Target, a Ran GTPase-activating protein (RanGAP) from Fuerstiella marisgermanici, possibly a single domain of it: MRWPWGEGGLNCVQAMPALEMLYLDNSQISDESFSEFAANCSSSNPKLSAVFLENCAITDASKAALLQLVQHPSMSKLRLTGTKISRAVFEELFAAAPELSFSYGIGGGAEE

Starting binder, a nanobody (VHH) of 120 residues: QVQLQESGGGLVQAGGSLRLSCAASGSTFDINAMGWYRQAPGKEREQVAGINILGTIDYADSVKGRFTISRDNDTVYLQMNSLKPEDTAVYYCAASEYYNLYREGDWAYWGQGTQVTVSS

The predicted pose of the binder on its target:
């Protein structure tokens, strides 16, 4: 599912208990909206297994939210390529959940 | 797109050694893991070894102590020592955008394969 820019964050996801994959690629979600989603997703989205954040503007301020997300019982895949997450934060996430399928890096075709 | 080119396969006597190489080309910024799979005739493809850019390495139990995976940028190598006839297979290079080495579905890029034949 893709989110339009500027709509009231991710609150509508809470009404989607069957959600398995959340597509946020190229979105401008804030660290605050992402944190609110992460705090609720294990109860509201019990089947959620993949979150795609490619080229999203989330930063190291989302570290706690990301640590919550990787502990979701169904979580298996987290795409972080092209986000503003530092290498240090990524390495903490990988150490916390080495069994998850993480992507991380600058992103395809971009060199800046 | 990422393209993978294997080399180094061939025919070798049991107890011998081979070194496989696989070079990735194209848009390689998203390659975070590389590995080797093999498939013998009539058998399912199986992982032989994997390595990610953080230095995590995994081996199939059947090759531990005999095979060594290593990586230099976007080139992955497989040093195969003490080869046995049961190592005979087509060996495939694979690459992934993910750091996890253990989920076969994560390996999105595959080479054409190189034949390794170990004679008794």
């Amino acid at each position: 599912m893709r989110w339009p820019w500027g709509e009231g964050g991710l609150n509508c996801v809470q009404a989607m208990p069957a959600l398995e994959m959340l597509y946020l690629d190229n979105s401008q979600i804030s660290d605050e909206s992402f944190s609110e989603f992460a705090a609720n997703c294990s109860s509201s989205n019990p089947k959620l297994s993949a979150v795609f954040l490619e080229n999203c503007a989330i930063t190291d301020a989302s570290k706690a939210a990301l640590l919550q997300l990787v502990q979701h019982p169904s979580m298996s895949k987290l795409r972080l390529t092209g986000t503003k997450i530092s290498r240090a934060v990524f390495e903490e996430l990988f150490a916390a959940a080495p069994e998850l399928s993480f992507s991380y890096g600058i992103g395809g075709g971009a060199e800046e | 797109q990422v393209q993978l080119q294997e080399s180094g396969g061939g025919l070798v006597q049991a107890g011998g050694s081979l070194r496989l190489s696989c070079a990735a080309s194209g848009s390689t910024f998203d390659i975070n893991a590389m590995g080797w799979y093999r498939q013998a005739p009539g058998k399912e493809r199986e992982q032989v070894a994997g390595i990610n850019i953080l230095g995590t390495i995994d081996y199939a139990d059947s090759v531990k102590g005999r095979f060594t995976i290593s990586r230099d940028n976007d080139t992955v190598y497989l040093q195969m020592n003490s080869l046995k006839p049961e190592d005979t297979a087509v060996y495939y290079c694979a690459a992934s955008e993910y750091y996890n080495l253990y989920r076969e579905g994560d390996w999105a890029y595959w080479g054409q394969g190189t034949q390794v034949t170990v004679s008794s």

The site on the target spans a helical face (Arg87, Phe90, Glu91, Phe94), strand residues (Lys77, Arg79, Ser101 to Ser103) and adjoining loops (Ser76, Pro98 to Leu100, Tyr104). Numbering is sequential along each chain, not by an antibody scheme. No design here was made or assayed; all structures and outcomes are computed. Each step applies substitutions to the binder and is compared with the baseline, the best design so far.

Step 1, Leu54Gln/Glu97Leu/Tyr99Asp/Arg103Ser, leaves the binder far less likely to bind, by the model. In the starting design, Leu54 of CDR2 rests on target Phe94. In CDR3, Glu97 forms a salt bridge with target Arg79, Tyr99 lies against target Phe90, Phe94 and Tyr104, and Arg103 hydrogen-bonds to target Ser101. The variant cannot be placed reliably. Polar groups facing aromatic rings and a leucine facing a charge are all plausible causes.

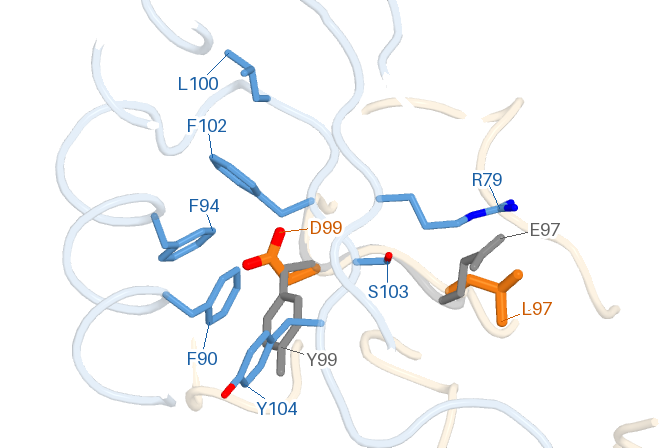
Tyr99Asp and Glu97Leu laid onto the baseline pose near target Arg79, Phe90, Phe94 and Tyr104, with old side chains gray, new ones orange and target residues blue. Only one of the repeated predictions is pictured each time, with dashes for its possible hydrogen bonds; the description keeps to bonds found in a majority of the models.

In step 2, Glu97Gln/Asn100His, the predicted chance of binding falls sharply. Glutamine keeps the shape of binder Glu97 but lacks the charge that pairs with target Arg79. Binder Asn100, in CDR3, hydrogen-bonds to the backbone of target Glu99 and sits against target Leu100 and Ser101, where a histidine ring may fit poorly. No dependable pose emerges to separate these effects.

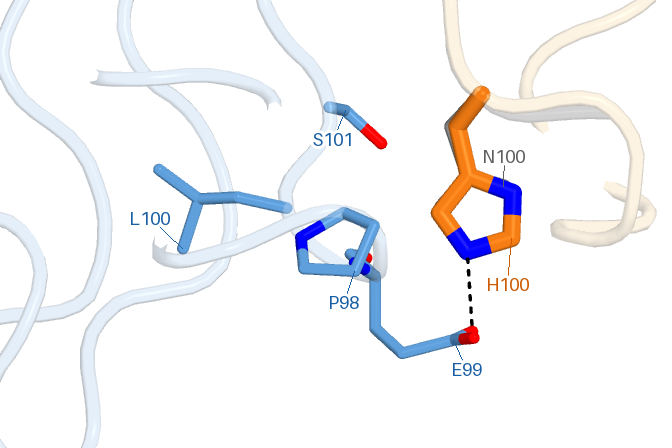
Asn100His beside target Pro98, Glu99, Leu100 and Ser101.

Step 3 introduces Asp30Leu/Asn100Leu, and the model rates binding as much less likely. Binder Asp30, in CDR1, and Asn100 hydrogen-bond to the target backbone at Gly108 and Glu99, respectively. A leucine side chain can make neither bond, which may contribute, although the variant's position on the target is uncertain.

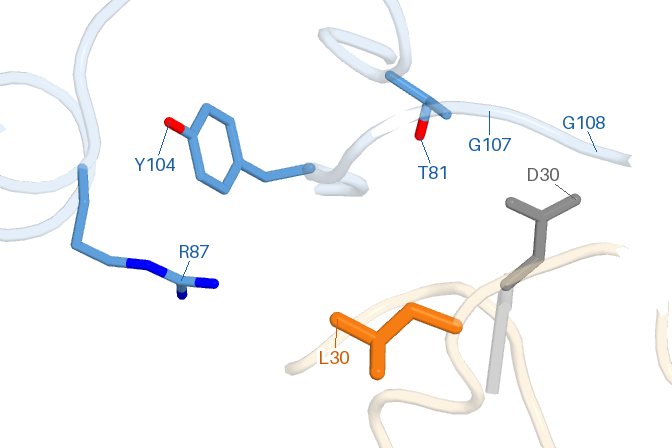
Asp30Leu laid onto the baseline pose near target Arg87, Tyr104, Gly107 and Gly108.

With Phe29Tyr/Asn52Tyr/Glu97Trp/Tyr98Met in step 4, binding is again far less likely in the model, and no pose is well defined. Binder Phe29 (CDR1) only grazes the target's C-terminal tail, and Asn52 (CDR2) grazes target Phe94. The CDR3 substitutions probably matter more. Binder Tyr98 lies across target Lys77 and Ser101 to Ser103 and hydrogen-bonds to target Arg79, so replacing it together with Glu97 strips that arginine of its polar partners.

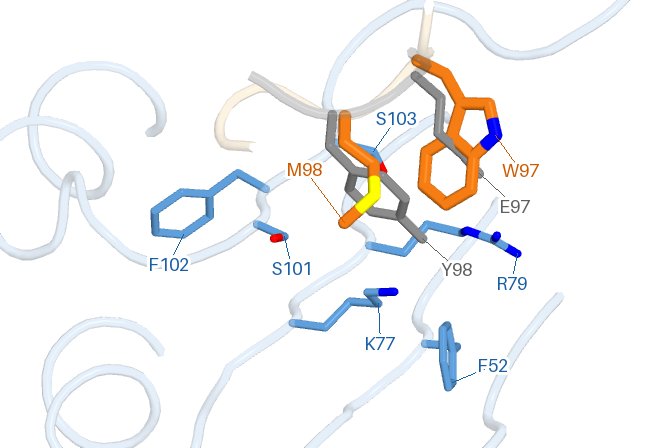
Tyr98Met and Glu97Trp laid onto the baseline pose near target Lys77, Arg79 and Ser101 to Ser103.

Step 5, Tyr98Val/Tyr99Leu, makes predicted binding much less likely. Both replacements are hydrophobic, yet the complex is no longer modelled with confidence. Binder Tyr99 ordinarily hydrogen-bonds to target Arg87 and pairs backbone to backbone with target Phe102, besides meeting the aromatic patch. Smaller aliphatic groups presumably cannot replace the broad rings and hydroxyls of the adjacent tyrosines.

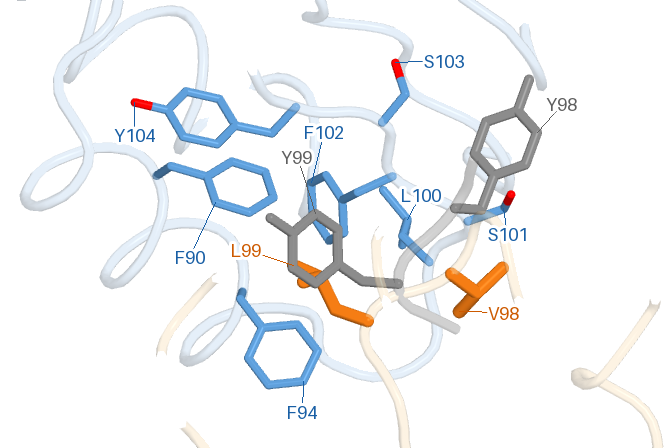
Tyr98Val and Tyr99Leu with target Phe90, Phe94 and Ser101 to Tyr104.

Asn100Arg/Asp106Asn, in step 6, is far less likely to bind by the model. Binder Asp106, in CDR3, forms a salt bridge with target Lys77 and a hydrogen bond with target Ser101; asparagine gives up the charge. Arginine at binder position 100 might seem suited to target Glu99, but Asn100 bonds to that residue's backbone, and the longer side chain may crowd the loop. The pose is too uncertain to tell.

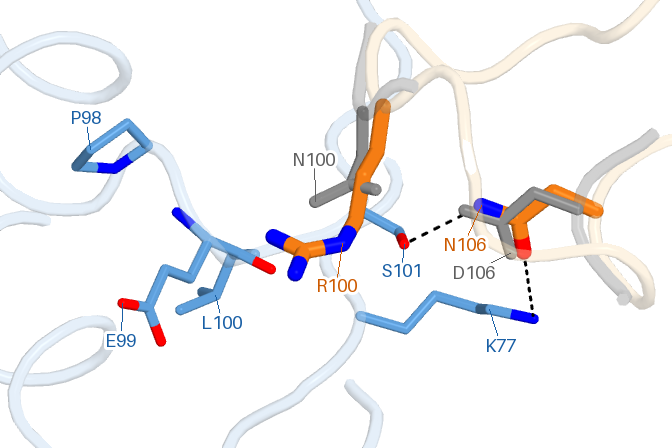
Asn100Arg and Asp106Asn near target Lys77 and Pro98 to Ser101.

Step 7 makes Glu97Asp/Asp106Ser, and the model finds the binder less likely to bind. Aspartate keeps the charge at binder position 97 but has a shorter reach toward target Arg79, while serine at 106 cannot form the salt bridge with target Lys77. Either could explain the loss, as no trustworthy pose results. The starting design remains the baseline.

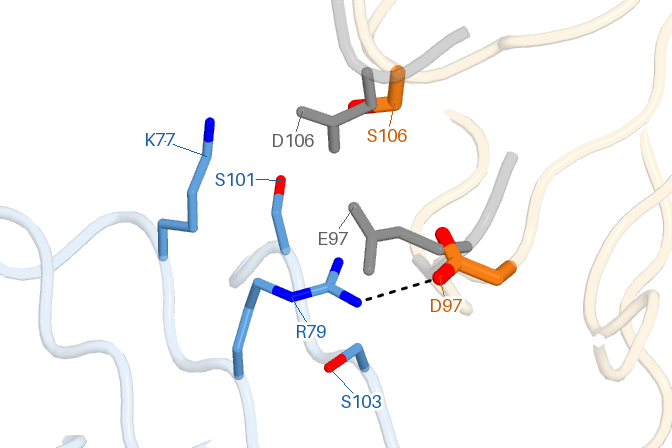
Glu97Asp and Asp106Ser near target Lys77, Arg79, Ser101 and Ser103.

In step 8, Asn32Ser/Arg103Lys, the binder becomes more likely to bind, by the model. Binder Arg103 rests against target Ser76 and hydrogen-bonds to Ser101. Lysine keeps the latter bond and adds hydrogen bonds to the backbone of target Ser76 and Glu99, suggesting that its compact ammonium group fits well among these oxygens. In CDR1, Ser32 loses the bond that Asn32 makes to the backbone of target Tyr104 and only brushes that residue. Binder Asn100 also slips off target Ser101. Lysine is the more evident explanation but is not tested alone, and both substitutions enter the baseline.

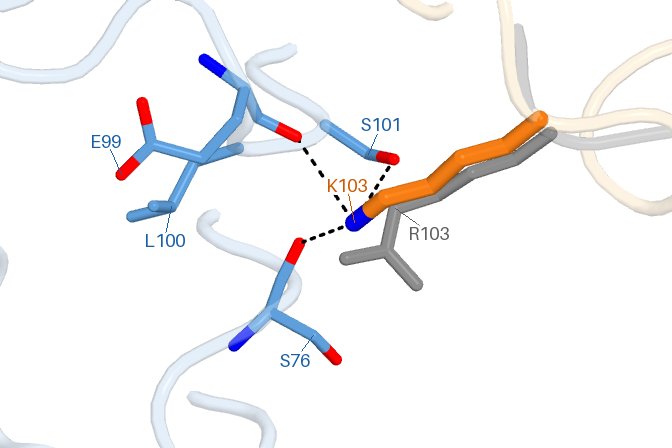
Arg103Lys with target Ser76, Glu99, Leu100 and Ser101.

Step 9, Lys103Pro/Asp106Glu, greatly lowers the modelled likelihood of binding. Proline cannot donate the hydrogen bonds of binder Lys103, and it restricts the CDR3 backbone. Glutamate preserves the charge of binder Asp106 but may overshoot target Lys77 and Ser101. These remain inferences, since the variant has no settled placement.

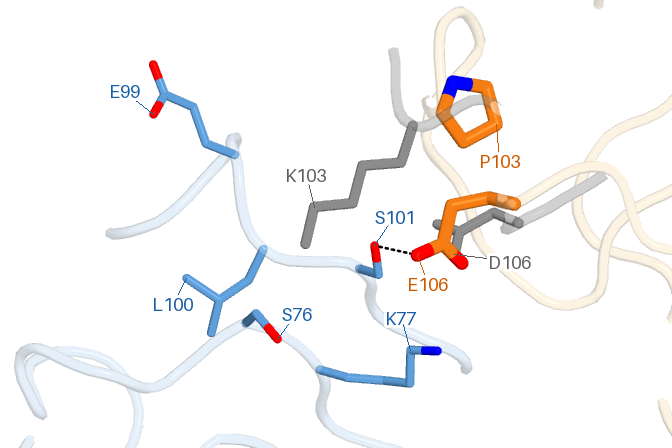
Lys103Pro and Asp106Glu near target Ser76, Lys77, Glu99 and Ser101.

Phe29Ser/Tyr102Ile follows in step 10 and is more likely to bind, according to the model. Neither binder position, in CDR1 and CDR3 respectively, touches the target consistently before or after. Elsewhere, binder Thr56 of CDR2 comes to rest on target Phe94, and binder Asn100 on target Glu99. Removing the aromatic rings may let the loops settle differently, though direct contacts do not explain the gain. The pair is carried forward.

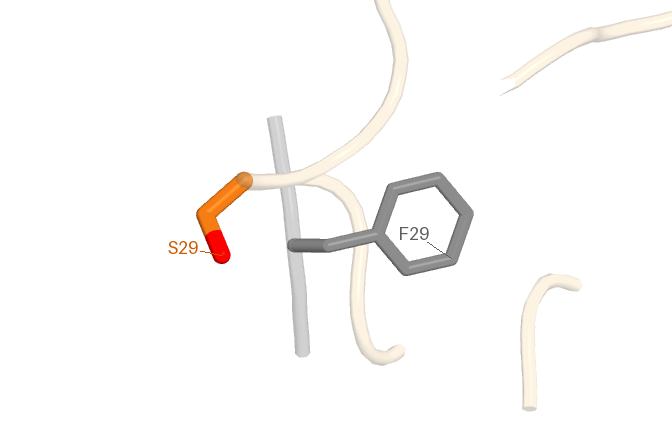
Phe29Ser with the earlier binder laid onto the new pose, where no target residue is near enough to be drawn.

For step 11, Ile53Ser/Gly105Ser, the model again predicts that binding is more likely. Binder Ile53, in CDR2, has no persistent contact, whereas Ser53 hydrogen-bonds through its backbone to target Arg87. Because the bond uses the main chain, the substitution may act by adjusting the loop. Binder position 105, in CDR3, makes no lasting contact as either residue. This variant becomes the baseline.

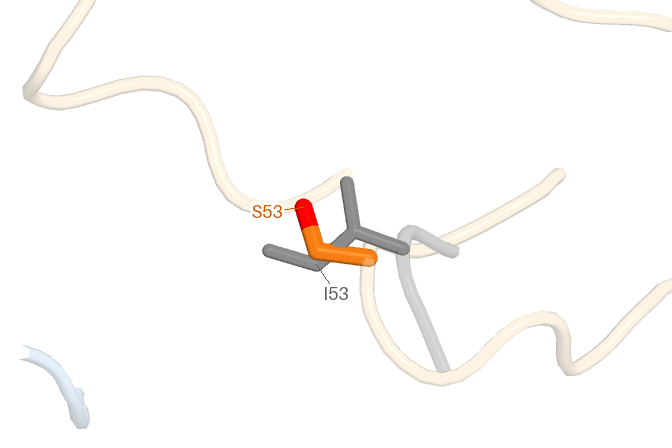
Ile53Ser, with no target residue close enough to be drawn.

Step 12 combines Asp30Gly/Ser53Lys/Asp58Arg/Ala108Gly and raises the predicted likelihood of binding. The contacts do not account for this. Binder Asp30 has by now lost its hold on the target, and positions 30, 58 (CDR2) and 108 (CDR3) make no regular contact before or after. Lys53 gives up the backbone bond and merely skims target Arg87, while binder Asn100 loses hydrogen bonds to the backbone of target Pro98 and Glu99. A more positive net charge or altered loop flexibility could contribute. All four substitutions are retained.

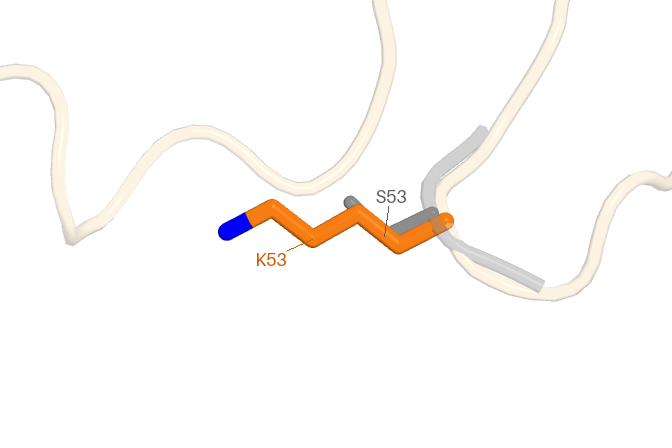
Ser53Lys, with no target residue within drawing distance.

After Asn52Met/Tyr99Met in step 13, the binder is much less likely to bind in the model and cannot be positioned with confidence. Binder Asn52 is only marginally in contact with target Phe94, so the loss of Tyr99 is the likelier cause. Methionine is hydrophobic but offers no flat ring to target Phe90, Phe94 and Tyr104, a shortcoming it shares with the leucine of step 5.

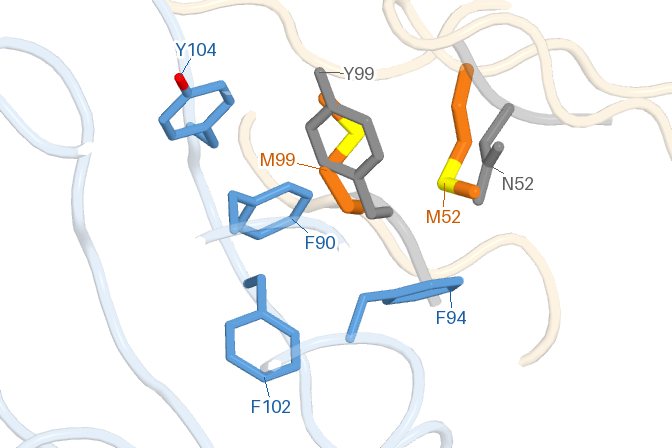
Tyr99Met and Asn52Met near target Phe90, Phe94, Phe102 and Tyr104.

Step 14, Lys53Thr/Thr56Asn, yields a design that the model considers less likely to bind. Binder Thr53 regains the backbone hydrogen bond to target Arg87, and Asn56 still lies against target Phe94. The contacts therefore give no clear reason, although an amide may suit the phenyl ring less than the methyl-bearing threonine does. As in step 12, the bond to Arg87 does not track the outcome.

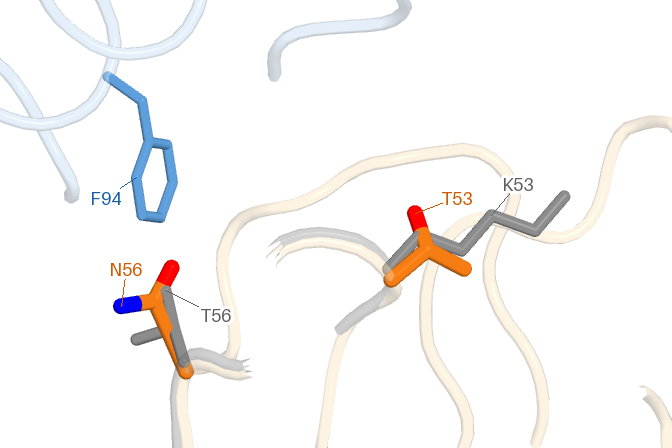
Thr56Asn and Lys53Thr, with target Phe94.

Thr56Tyr/Tyr99Glu, in step 15, brings a large drop in the predicted likelihood of binding. Binder Glu99 keeps the backbone pairing with target Phe102 and contact with Phe90, but loses Phe94 and Tyr104. Binder Tyr56 covers target Glu91 as well as Phe94, while binder Leu54 leaves both and moves to target Arg87, bonding to it through the backbone. A carboxylate probably suits the aromatic patch poorly, and the larger residue at 56 may displace Leu54.

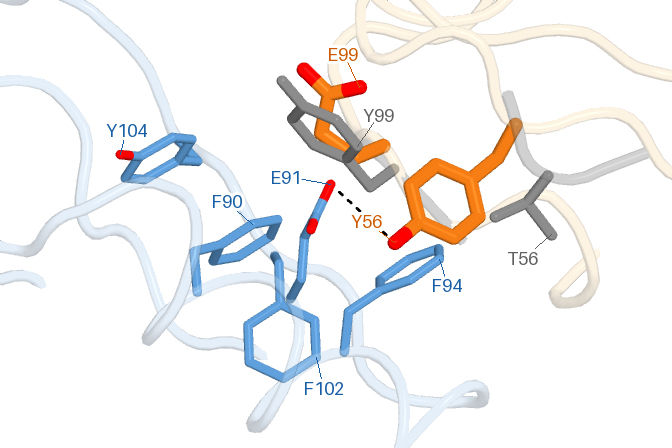
Tyr99Glu and Thr56Tyr with target Phe90, Glu91, Phe94, Phe102 and Tyr104.

In step 16, Tyr98Glu/Asp106Tyr is far less likely to bind, by the model. Binder Glu98 forms a salt bridge with target Arg79 and a hydrogen bond with Ser101, but the tyrosine's broad coverage of the strands is gone, as is the salt bridge from binder Glu97. Binder Tyr106 leans on target Ser101 where Asp106 hydrogen-bonds to it. Binder Tyr99 and Lys103 also lose their bonds to the backbone of target Phe102 and Ser76, respectively. Recovered hydrogen bonds from binder Lys53 to target Arg87 and from binder Asn100 to target Glu99 apparently cannot offset this disruption of CDR3.

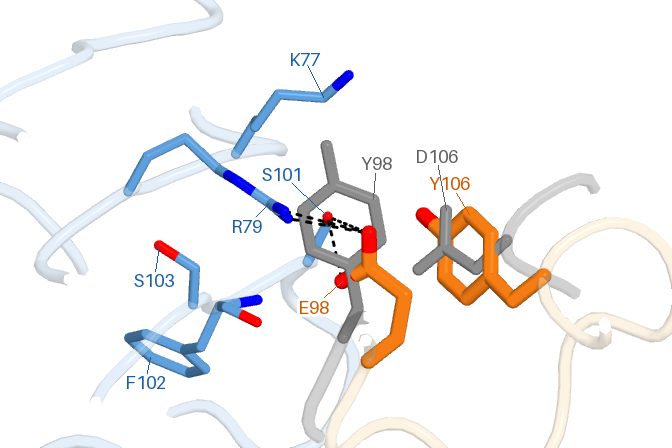
Tyr98Glu and Asp106Tyr with target Lys77, Arg79 and Ser101 to Ser103.

Step 17 applies Ser32Asn/Lys53Ile/Ile102Asn/Lys103Gly, and modelled binding becomes much less likely. Binder Ile102, which now rests against target Glu99, gives way to an asparagine that keeps this contact and adds a hydrogen bond. Binder Asn100 regains target Ser101, Asn32 only brushes target Tyr104, and Ile53 drops the faint contact with target Arg87. The clearest loss is at binder position 103, where glycine abandons the hydrogen bonds to target Ser76 and Ser101 and probably accounts for much of the decline.

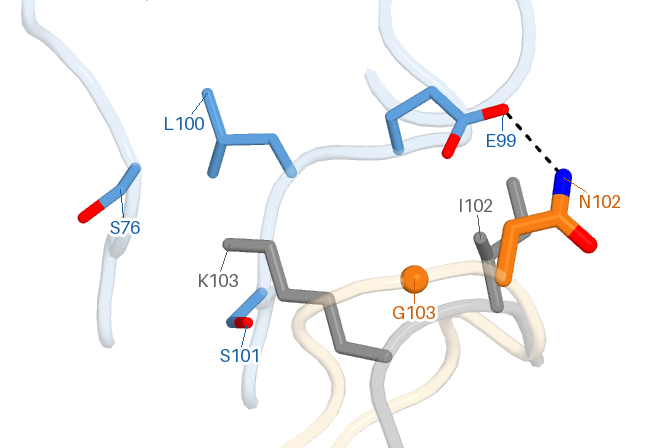
Lys103Gly and Ile102Asn near target Ser76, Glu99, Leu100 and Ser101.

With Tyr99Ser/Asn100Ser/Lys103Ala/Asp106Ser in step 18, the model judges binding far less likely and gives no reliable pose. These small side chains remove the ring that meets the target's aromatic patch, shorten the residue beside target Glu99, and take away the charged groups that bond to target Ser76 and Ser101. Presumably too little of the CDR3 surface remains to hold the binder in place.

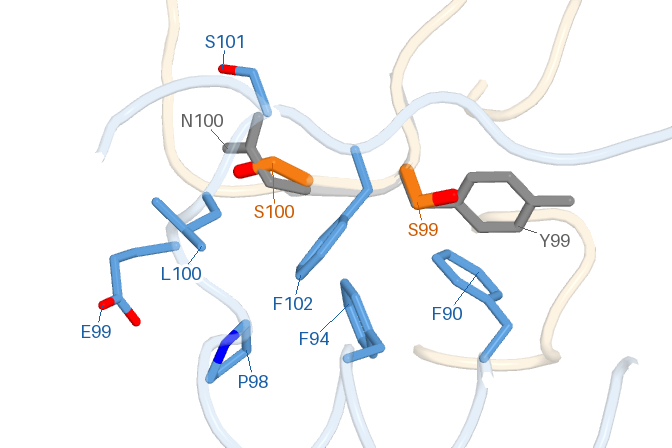
Tyr99Ser and Asn100Ser laid onto the baseline pose near target Phe90, Phe94 and Pro98 to Phe102.

The best design overall comes from step 12. It carries Phe29Ser/Asp30Gly/Asn32Ser/Ile53Lys/Asp58Arg/Tyr102Ile/Arg103Lys/Gly105Ser/Ala108Gly, has a confidently predicted interface and, by the model, is far more likely to bind than the starting design.

Its sequence is: QVQLQESGGGLVQAGGSLRLSCAASGSTSGISAMGWYRQAPGKEREQVAGINKLGTIRYADSVKGRFTISRDNDTVYLQMNSLKPEDTAVYYCAASEYYNLIKESDWGYWGQGTQVTVSS

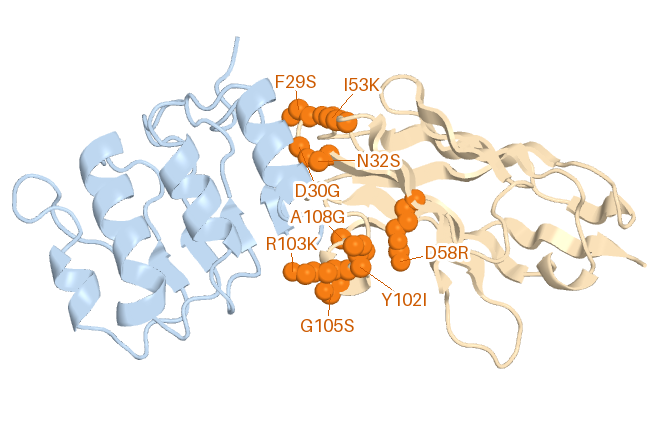
The whole final complex, with the target pale blue, the binder pale orange and side chains that differ from the start as orange spheres.

The predictions favor a binder anchored by CDR3, although no substitution is tested singly and each preference is an inference. Binder position 99 calls for an aromatic ring against target Phe90, Phe94 and Tyr104, with its backbone paired to Phe102. Position 98 favors a tyrosine that covers the target strands and hydrogen-bonds to Arg79, beside a glutamate at 97 that pairs with the same arginine. Around target Ser76 and Ser101, the model prefers a long, positively charged donor at binder position 103, lysine in the best design, with aspartate at 106 also bonding to Ser101. Binder Asn100 and Ile102 lie against target Glu99, and in CDR2 the modestly sized Leu54 and Thr56 cover the helical face around target Phe94.

The changes to avoid are those found only in designs with poorer predictions: aliphatic, acidic or small residues in place of the binder's tyrosines at 98 and 99, any of the tested replacements for Glu97, Asn100 or Asp106, and short side chains or proline at 103. An added hydrogen bond or salt bridge does not by itself signal improvement. Apart from Arg103Lys, the favored substitutions lie at the rim of the interface or beyond it, so the predictions support varying those positions while preserving the CDR3 core.